Biochemist: The target is a DUF551 domain-containing protein from Acinetobacter: MEWISVENCLPPVGIPLLLYGQLGFDHGPTQFEGQYSENRGFEGMWASASLVTHWMIRPENPVEKN

The starting antibody Fv, numbered sequentially along each chain, is: VH: QVQLVQSGAEVKKPGSSVKVSCKASGGSSSNYAISWVRQAPGQGLEWMGGIIPSYGSLNYAQKFQGRVTITADESTSTAYMELSSLRSEDTAVYYCARSDLDLGDGYAFHIWGQGTMVTVSS VL: DIQMTQSPSTLSASVGDRVTITCRASQSISDYLAWYQQKPGKAPKLLIYKASSLESGVPSRFSGSGSGTEFTLTISSLQPDDFATYYCQQAQIAPFTFGGGTKVEIK

Modelled complex:
């Protein structure tokens, strides 16, 4: 699965994502887990996020069951 | 109007474990976090960790890592916090608190349980 | 971890006074700051979220301001019901740390 630009497509609300952007207030872009919210945009898991440029659906755990 | 109701007070001996429940009642969204915050007598508030049940995401404060286990049962709308290897300094009121992750205010705690007193005495 | 420093630790004021409590974060938290009121034997109650937004049902005499590292809670005209301990909390990044509290005593 490839990174999707936020300029091309926004993800569904409330599902687990991998994000590329800023986690917290500063520093350059990084990858982190997060989600997309209707009225607030992108947020990291357990942290605020900003300047998110790319996303993808978070992969499921390795298949020992699927 | 979500309401959080916690299990009753506990008296425990040093070295044992305690498991506190936190049941949500009323309407709910699936995009929320349940945090556990404790307050020792005469002391301030201390975040211990939390769970986002819909994602199965956990976060533990480093101070409690290895001793705290947080779980949730979505079928009963109940979160649990288990603290092991109890010491006298673990005597505190333990609160569950809820953040709504769709509000965009980060992890402010809009709804609190009533608190569960855990007393650890020898 | 982000340290939250609250001041004063205790203050005494008369009914009708304007009361100001300050909170400083050890690094910027943008406006992800919450204020809570706690009375003895009770759970904390959210007053202000996102630095300045008033929680539903909270009297308008409470207001919050600030961003970055410095924040204030103001009670414009202190009422007898406002005797309590007040806590700030950074809500930006885990662990979600609290200030040490400010006990407001009413003369």
């Amino acid at each position: 699965m490839e990174w999707i630009s936020v300029e091309n497509c926004l993800p569904p609300v409330g599902i687990p994502l991998l994000l590329y952007g800023q986690l917290g207030f500063d520093h350059g872009p990084t990858q982190f887990e997060g989600q997309y919210s209707e009225n607030r945009g992108f947020e990291g898991m357990w942290a605020s996020a900003s300047l998110v440029t790319h996303w993808m659906i978070r992969p499921e755990n390795p298949v020992e069951k699927n | 109007q979500v309401q959080l109701v916690q299990s009753g007070a506990e008296v425990k001996k040093p070295g044992s474990s305690v498991k506190v429940s936190c049941k949500a009642s009323g309407g709910s969204s699936s995009n929320y976090a349940i945090s556990w915050v404790r307050q020792a007598p005469g002391q301030g508030l201390e975040w211990m960790g939390g769970i986002i049940p819909s994602y199965g995401s956990l976060n533990y404060a480093q101070k409690f890592q290895g001793r705290v286990t947080i779980t949730a049962d979505e079928s009963t709308s109940t979160a649990y916090m288990e603290l092991s290897s109890l010491r006298s300094e673990d005597t505190a009121v333990y609160y569950c608190a809820r953040s709504d992750l769709d509000l965009g205010d980060g992890y402010a705690f809009h709804i609190w349980g009533q608190g569960t007193m855990v007393t650890v005495s020898s | 971890d982000i340290q939250m420093t609250q001041s004063p630790s205790t203050l005494s004021a008369s009914v009708g006074d304007r009361v100001t409590i300050t909170c400083r974060a050890s690094q910027s938290i943008s406006d992800y700051l919450a204020w809570y009121q706690q009375k003895p034997g009770k759970a904390p109650k959210l007053l202000i979220y996102k630095a300045s937004s008033l929680e539903s049902g909270v009297p308008s005499r409470f207001s919050g301001s600030g961003s970055g590292t410095e924040f204030t809670l103001t009670i414009s005209s202190l009422q007898p019901d406002d005797f309590a301990t007040y806590y700030c909390q950074q809500a930006q990044i885990a662990p979600f740390t609290f200030g040490g509290g400010t006990k407001v005593e009413i003369k």

How does it sit?

Structural biologist: Every structure and binding effect here is computed, not measured. I label binder residues heavy or light; the rest are the target's. The Fv surrounds Trp46 with heavy Ala33, Trp47, Ile52, Asn59 and Tyr107 and light Phe96. Heavy Tyr55 lies against Ile15, Pro16, Gln35 and Met45, while light Gln92 hydrogen-bonds to Ser48.

Biochemist: Suppose we introduce threonine in place of heavy Ser57, lysine in place of heavy Asp102, phenylalanine in place of heavy Tyr107 and tyrosine in place of light Gln92. What happens to binding?

Structural biologist: It is predicted to weaken. Phenylalanine lacks the hydroxyl that bonds to Trp46's backbone, but this mutant has no reliable placement, so the cause is unclear.

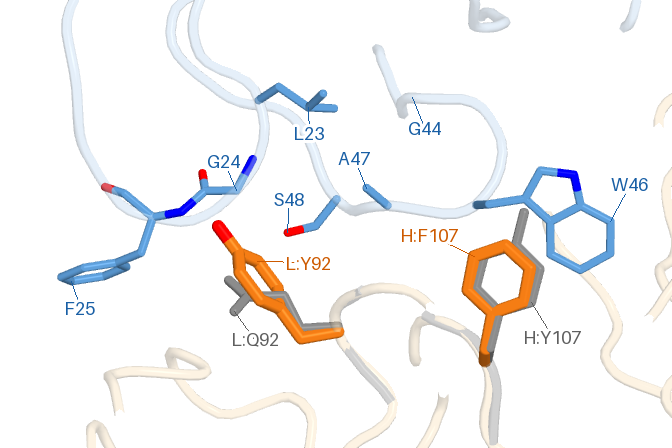
Light Gln92 to tyrosine and heavy Tyr107 to phenylalanine, overlaid on the earlier pose near Phe25, Trp46 and Ser48, with old side chains gray, new orange and target blue. In every panel, a dashed line is a polar contact in that particular model; the text follows the consensus of the predictions, so the two can differ.

Biochemist: What does phenylalanine in place of heavy Gly50, with glutamine in place of heavy Tyr55, aspartate in place of heavy Leu103 and threonine in place of light Tyr32, do to affinity?

Structural biologist: Reduces it, by prediction. Rings that rested on Pro16 and Ser48 are gone, and bulk arrives beside Trp46, but the docking is too uncertain to interpret.

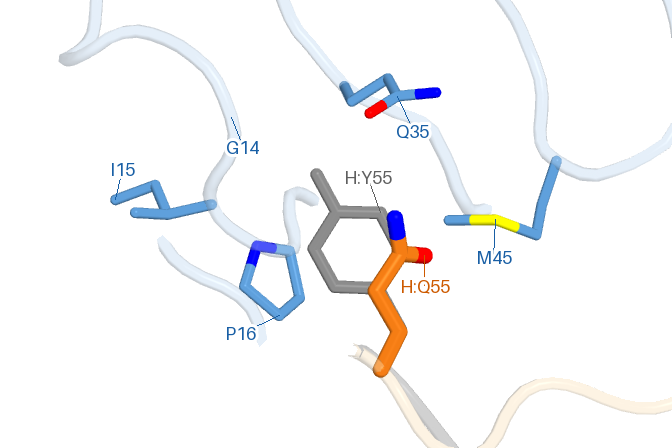
Heavy Tyr55 to glutamine, overlaid on the earlier pose near Pro16, Gln35 and Met45.

Biochemist: Does it hurt to put threonine in place of heavy Ser57, valine in place of heavy Asp102, glycine in place of heavy Leu103 and arginine in place of heavy Tyr107?

Structural biologist: No, it is predicted to help, and this becomes the incumbent. Heavy Arg107 gives up tyrosine's Trp46 contacts for a salt bridge with Glu43 and hydrogen bonds to the Gly44 and Ala47 backbone. Heavy Thr57 now bonds to Glu33 instead of Trp46. Charge pairing plausibly contributes, though the mutations arrive together.

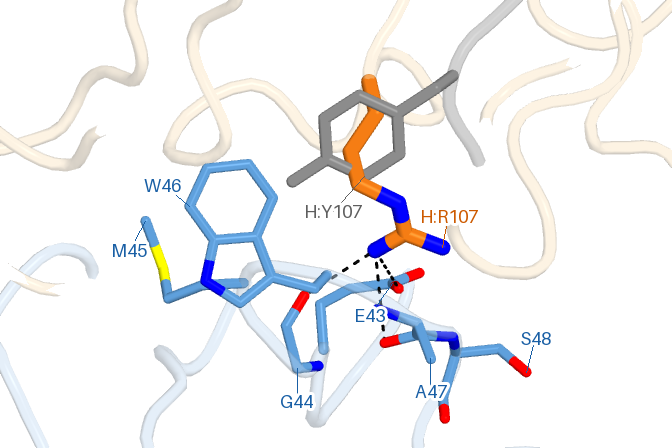
Heavy Tyr107 to arginine, with Glu43, Gly44 and Ala47.

Biochemist: Is weaker binding predicted with threonine in place of heavy Tyr55?

Structural biologist: No, better binding is predicted, making this the incumbent. The CDR-H2 residue stops leaning on Glu33 but keeps Pro16, Arg58 and its backbone bond to Asn61. Perhaps a compact side chain fits more easily here.

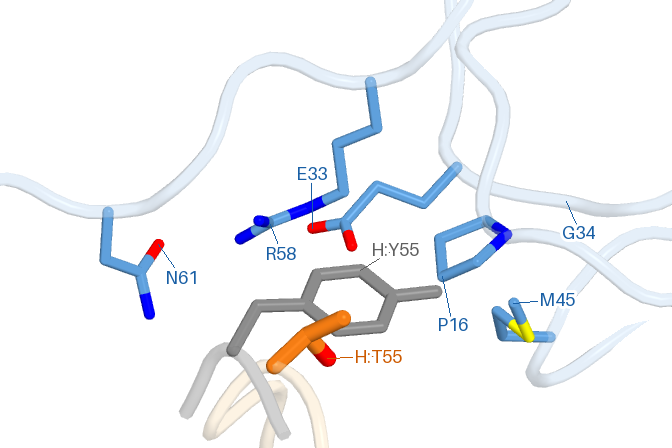
Heavy Tyr55 to threonine, with Pro16, Glu33, Arg58 and Asn61.

Biochemist: Would I regret ordering leucine in place of heavy Gly103?

Structural biologist: Probably; predicted binding gets worse. The backbone bond to Asn39 survives, but leucine adds no contact, and light Tyr32 loses its hydrogen bond to Arg40. Glycine's flexibility may suit this stretch of CDR-H3.

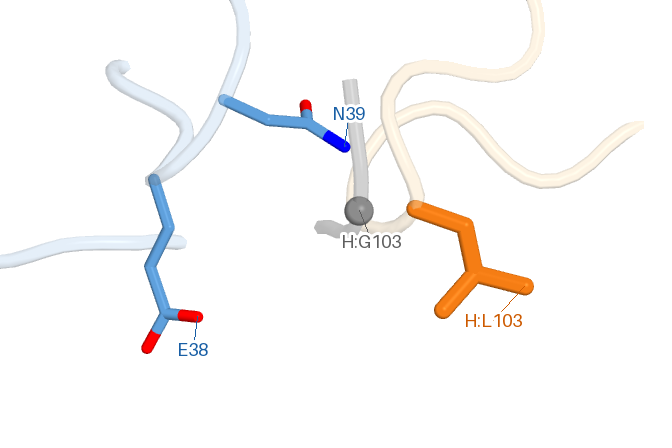
Heavy Gly103 to leucine, beside Glu38 and Asn39.

Biochemist: Would you expect a looser hold with serine in place of heavy Asn31, tyrosine in place of heavy Thr55, asparagine in place of heavy Leu101 and tryptophan in place of light Phe96?

Structural biologist: Yes, the modelled hold loosens. The binder shifts, heavy Ser31 makes no lasting contact, and heavy Tyr55 bonds to Gly14 and Gln35 while losing Asn61. Extra hydrogen bonds don't guarantee improvement.

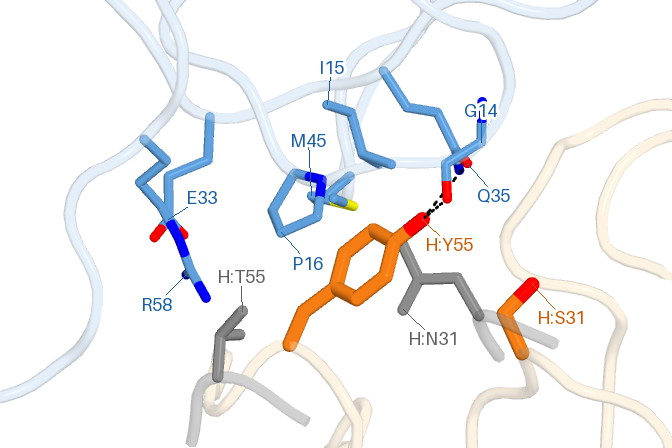
Heavy Thr55 to tyrosine and heavy Asn31 to serine, near Gly14, Pro16 and Gln35.

Biochemist: Suppose the only mutation is tryptophan in place of light Phe96?

Structural biologist: Binding is expected to weaken. Either ring meets Trp46, but heavy Thr57 now loses touch with that residue, suggesting the larger ring disturbs the pocket.

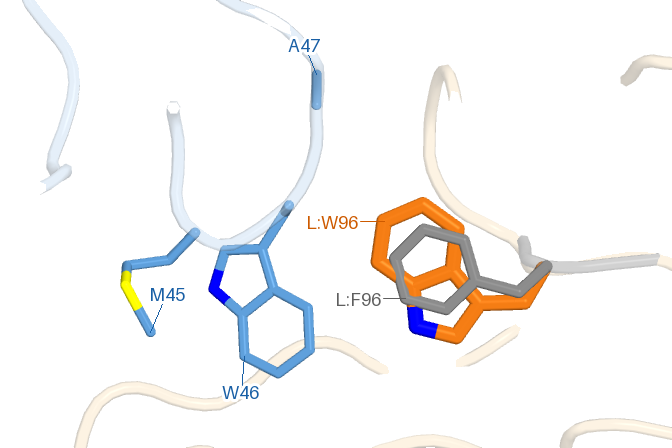
Light Phe96 to tryptophan, beside Trp46.

Biochemist: What happens to affinity with tyrosine in place of heavy Thr55, isoleucine in place of heavy Leu58, aspartate in place of heavy Val102 and leucine in place of heavy Gly103?

Structural biologist: Predicted affinity falls. Backbone bonds to Glu38, Asn39 and Asn61 disappear, as does light Asp31's salt bridge with Arg40. Heavy Tyr55 and Leu103 are each disfavored separately, so aspartate needn't be responsible.

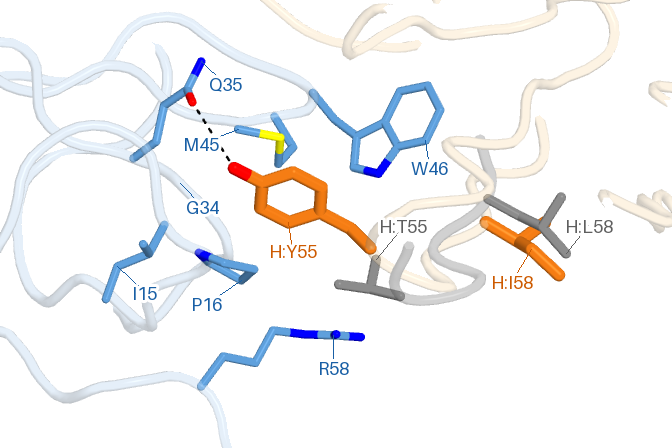
Heavy Thr55 to tyrosine and heavy Leu58 to isoleucine, near Pro16, Gln35 and Trp46.

Biochemist: Does glutamine in place of heavy Arg107 hurt binding?

Structural biologist: Yes, badly, in the prediction. The Glu43 bridge and the bonds to Gly44 and Ala47 vanish, and the binder shifts, leaving glutamine against Trp46. Polarity without arginine's charge and reach seems insufficient.

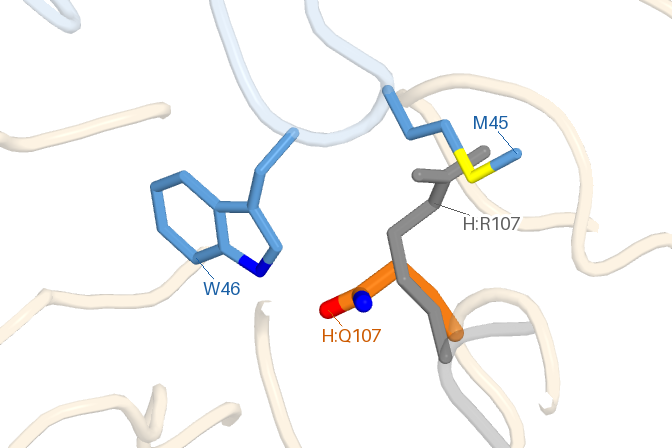
Heavy Arg107 to glutamine near Met45 and Trp46, with the old binder overlaid on the new pose.

Biochemist: Would one expect weaker binding with tyrosine in place of heavy Asn31, tryptophan in place of heavy Ile51, serine in place of heavy Asn59 and proline in place of light Tyr32?

Structural biologist: Yes, much weaker binding is predicted. Heavy Tyr31 gains packing around Pro16, but light Pro32 abandons tyrosine's packing and hydrogen bonds with Arg40 and Glu43. That loss is a plausible, unisolated cause.

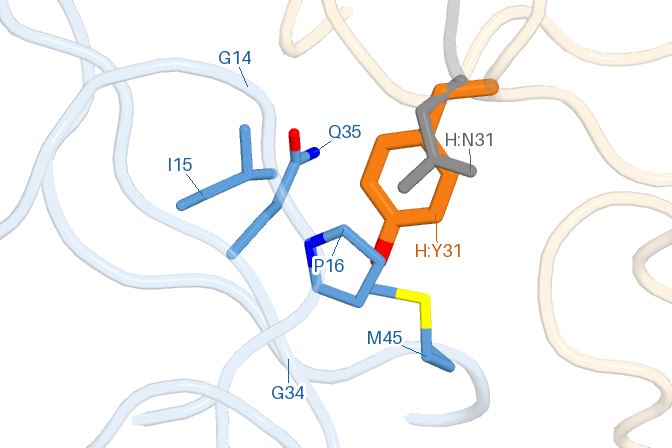
Heavy Asn31 to tyrosine, with Pro16, Gln35 and Met45.

Biochemist: Is glutamate in place of light Asp31 an order I'd regret?

Structural biologist: Probably; computed binding worsens. Despite the same charge, the salt bridge with Arg40 breaks, and neighboring light Tyr32 also lets go of Arg40. The extra methylene apparently misplaces the carboxylate.

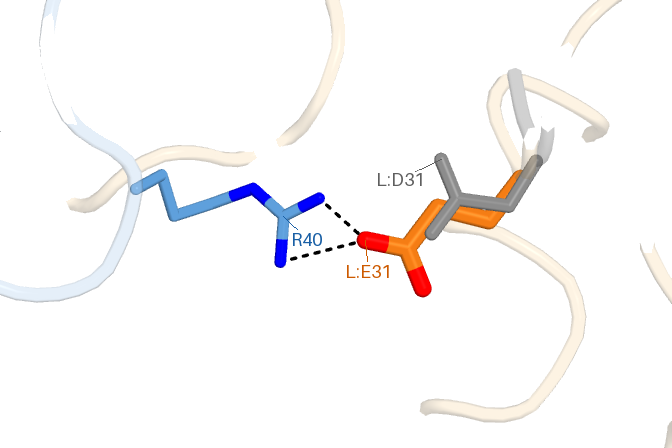
Light Asp31 to glutamate, with Arg40.

Biochemist: Would you expect the hold to loosen with asparagine in place of heavy Gly50, alanine in place of heavy Leu101, valine in place of heavy Gly103 and tyrosine in place of light Lys50?

Structural biologist: Yes, I'd expect it to loosen greatly. The original residues adjoin Trp46, Gln35, Asn39 and Arg40, respectively, but no trustworthy arrangement emerges to show what goes missing.

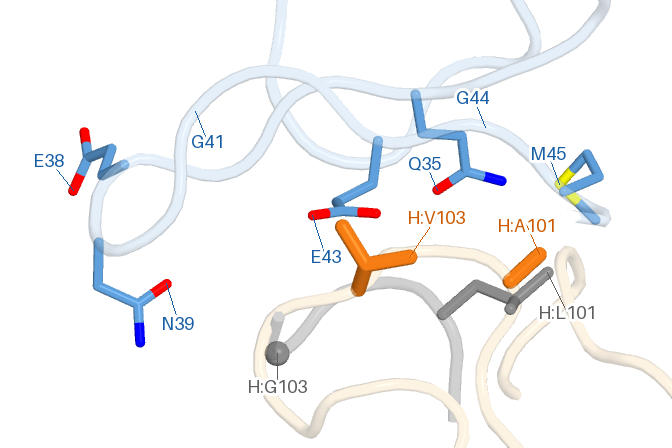
Heavy Leu101 to alanine and heavy Gly103 to valine, near Gln35, Asn39 and Met45.

Biochemist: Suppose we put phenylalanine in place of heavy Leu58, lysine in place of heavy Gly103, proline in place of heavy Gly104 and leucine in place of light Tyr32?

Structural biologist: Predicted binding weakens sharply. Heavy Lys103 loses Asn39, although heavy Pro104 now rests there. Light Leu32 only grazes Arg40 and Ser48 and misses Glu43. Tyrosine's ring and hydroxyl may suit that charged patch better, but other mutations confound the comparison.

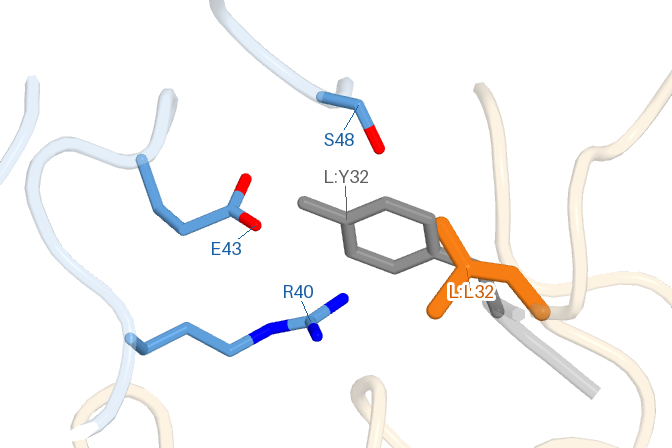
Light Tyr32 to leucine, with Arg40, Glu43 and Ser48.

Biochemist: How does affinity respond to isoleucine in place of heavy Ala33, threonine in place of heavy Pro53, aspartate in place of light Ser52 and phenylalanine in place of light Gln92?

Structural biologist: It rises in the prediction, giving a new incumbent. Heavy Ile33 packs against Met45 and Trp46, where alanine hardly reached. Light Phe92 trades a side-chain hydrogen bond to Ser48 for wider packing across Gly24, Phe25 and Ser48, keeping the backbone bond. The other two make no persistent contact. Better nonpolar coverage may explain the gain, which comes despite light Tyr32 losing its Arg40 hydrogen bond.

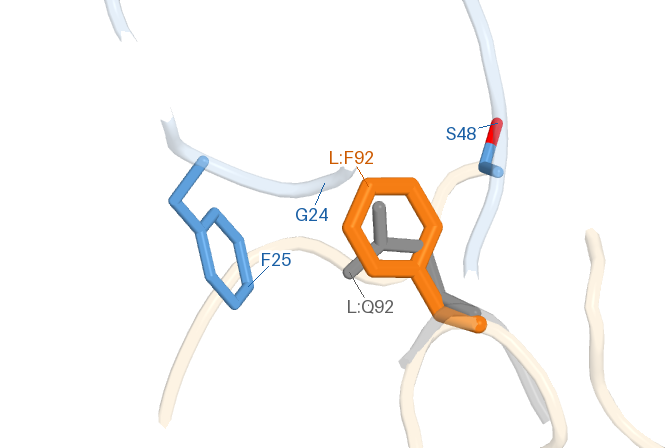
Light Gln92 to phenylalanine, with Gly24, Phe25 and Ser48.

Biochemist: Does isoleucine in place of heavy Arg107 hurt?

Structural biologist: Yes, predicted binding suffers severely, with no dependable docking. A hydrocarbon side chain can neither pair with Glu43 nor bond to Gly44, which probably explains it.

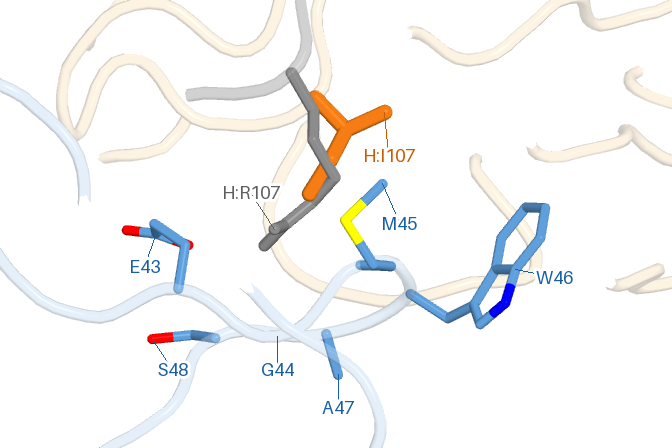
Heavy Arg107 to isoleucine, overlaid on the earlier pose near Glu43, Gly44 and Ala47.

Biochemist: Is weaker binding expected with lysine in place of heavy Thr55, serine in place of heavy Thr57, tyrosine in place of heavy Arg107 and glutamine in place of light Phe92?

Structural biologist: Yes, it is predicted to be far weaker, and the placement is uncertain. Both threonines that bond to Glu33 go, along with Glu43's partner and the ring against Phe25. I can't apportion the loss.

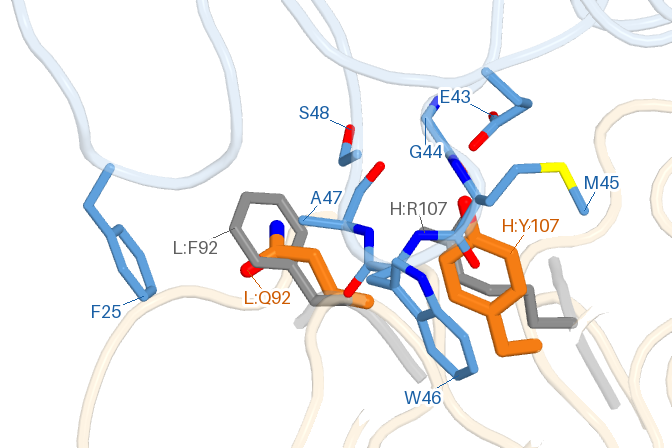
Heavy Arg107 to tyrosine and light Phe92 to glutamine, overlaid on the earlier pose near Phe25, Glu43 and Ser48.

Biochemist: Would I regret isoleucine in place of heavy Arg107, proline in place of light Phe92, threonine in place of light Ile93 and histidine in place of light Phe96?

Structural biologist: Probably; predicted binding gets much worse, without a credible pose. CDR-L3 gives up nonpolar side chains facing Phe25, Ala47 and Trp46, but the isoleucine mutation alone already does severe damage.

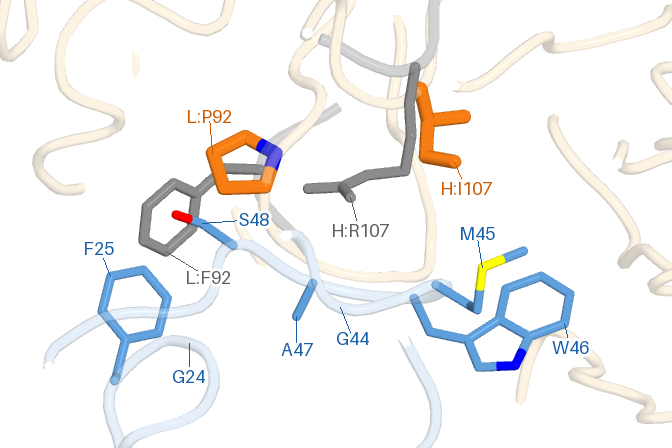
Heavy Arg107 to isoleucine and light Phe92 to proline, overlaid on the earlier pose near Phe25, Trp46 and Ser48.

Biochemist: Which design comes out best?

Structural biologist: The incumbent, carrying heavy Ile33, Thr53, Thr55, Thr57, Val102, Gly103 and Arg107, plus light Asp52 and Phe92. It is predicted to bind far better than the start, with a confidently modelled interface: VH: QVQLVQSGAEVKKPGSSVKVSCKASGGSSSNYIISWVRQAPGQGLEWMGGIITSTGTLNYAQKFQGRVTITADESTSTAYMELSSLRSEDTAVYYCARSDLVGGDGRAFHIWGQGTMVTVSS VL: DIQMTQSPSTLSASVGDRVTITCRASQSISDYLAWYQQKPGKAPKLLIYKADSLESGVPSRFSGSGSGTEFTLTISSLQPDDFATYYCQQAFIAPFTFGGGTKVEIK

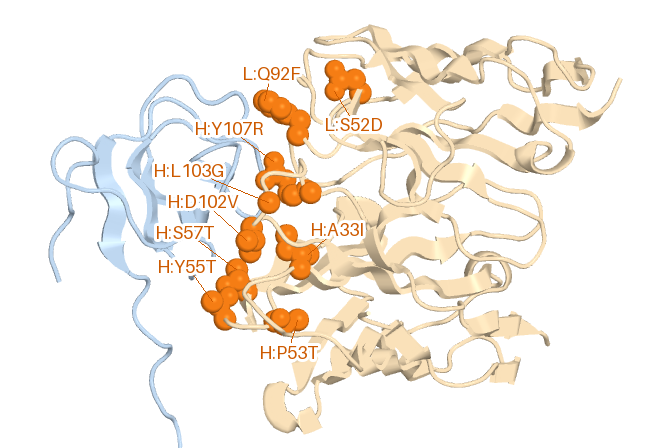
The final complex, target pale blue and binder pale orange, with side chains that differ from the start as orange spheres.

Biochemist: What does this target want from a binder?

Structural biologist: The predictions favor arginine at heavy 107 for Glu43, aspartate at light 31 for Arg40, and tyrosine at light 32 beside both. They favor threonine at heavy 55 near Pro16 and Glu33, and glycine at heavy 103, where CDR-H3's backbone follows Glu38 to Arg40. Met45, Trp46 and Phe25 appear to want nonpolar cover from heavy Ile33 and light Phe96 and Phe92, though support for heavy Ile33 and light Phe92, like that for light Tyr32 and heavy Thr57, comes only from combined mutations. The predictions advise against neutral replacements at heavy 107, a longer acid at light 31, and added bulk at heavy 55, heavy 103 or light 96.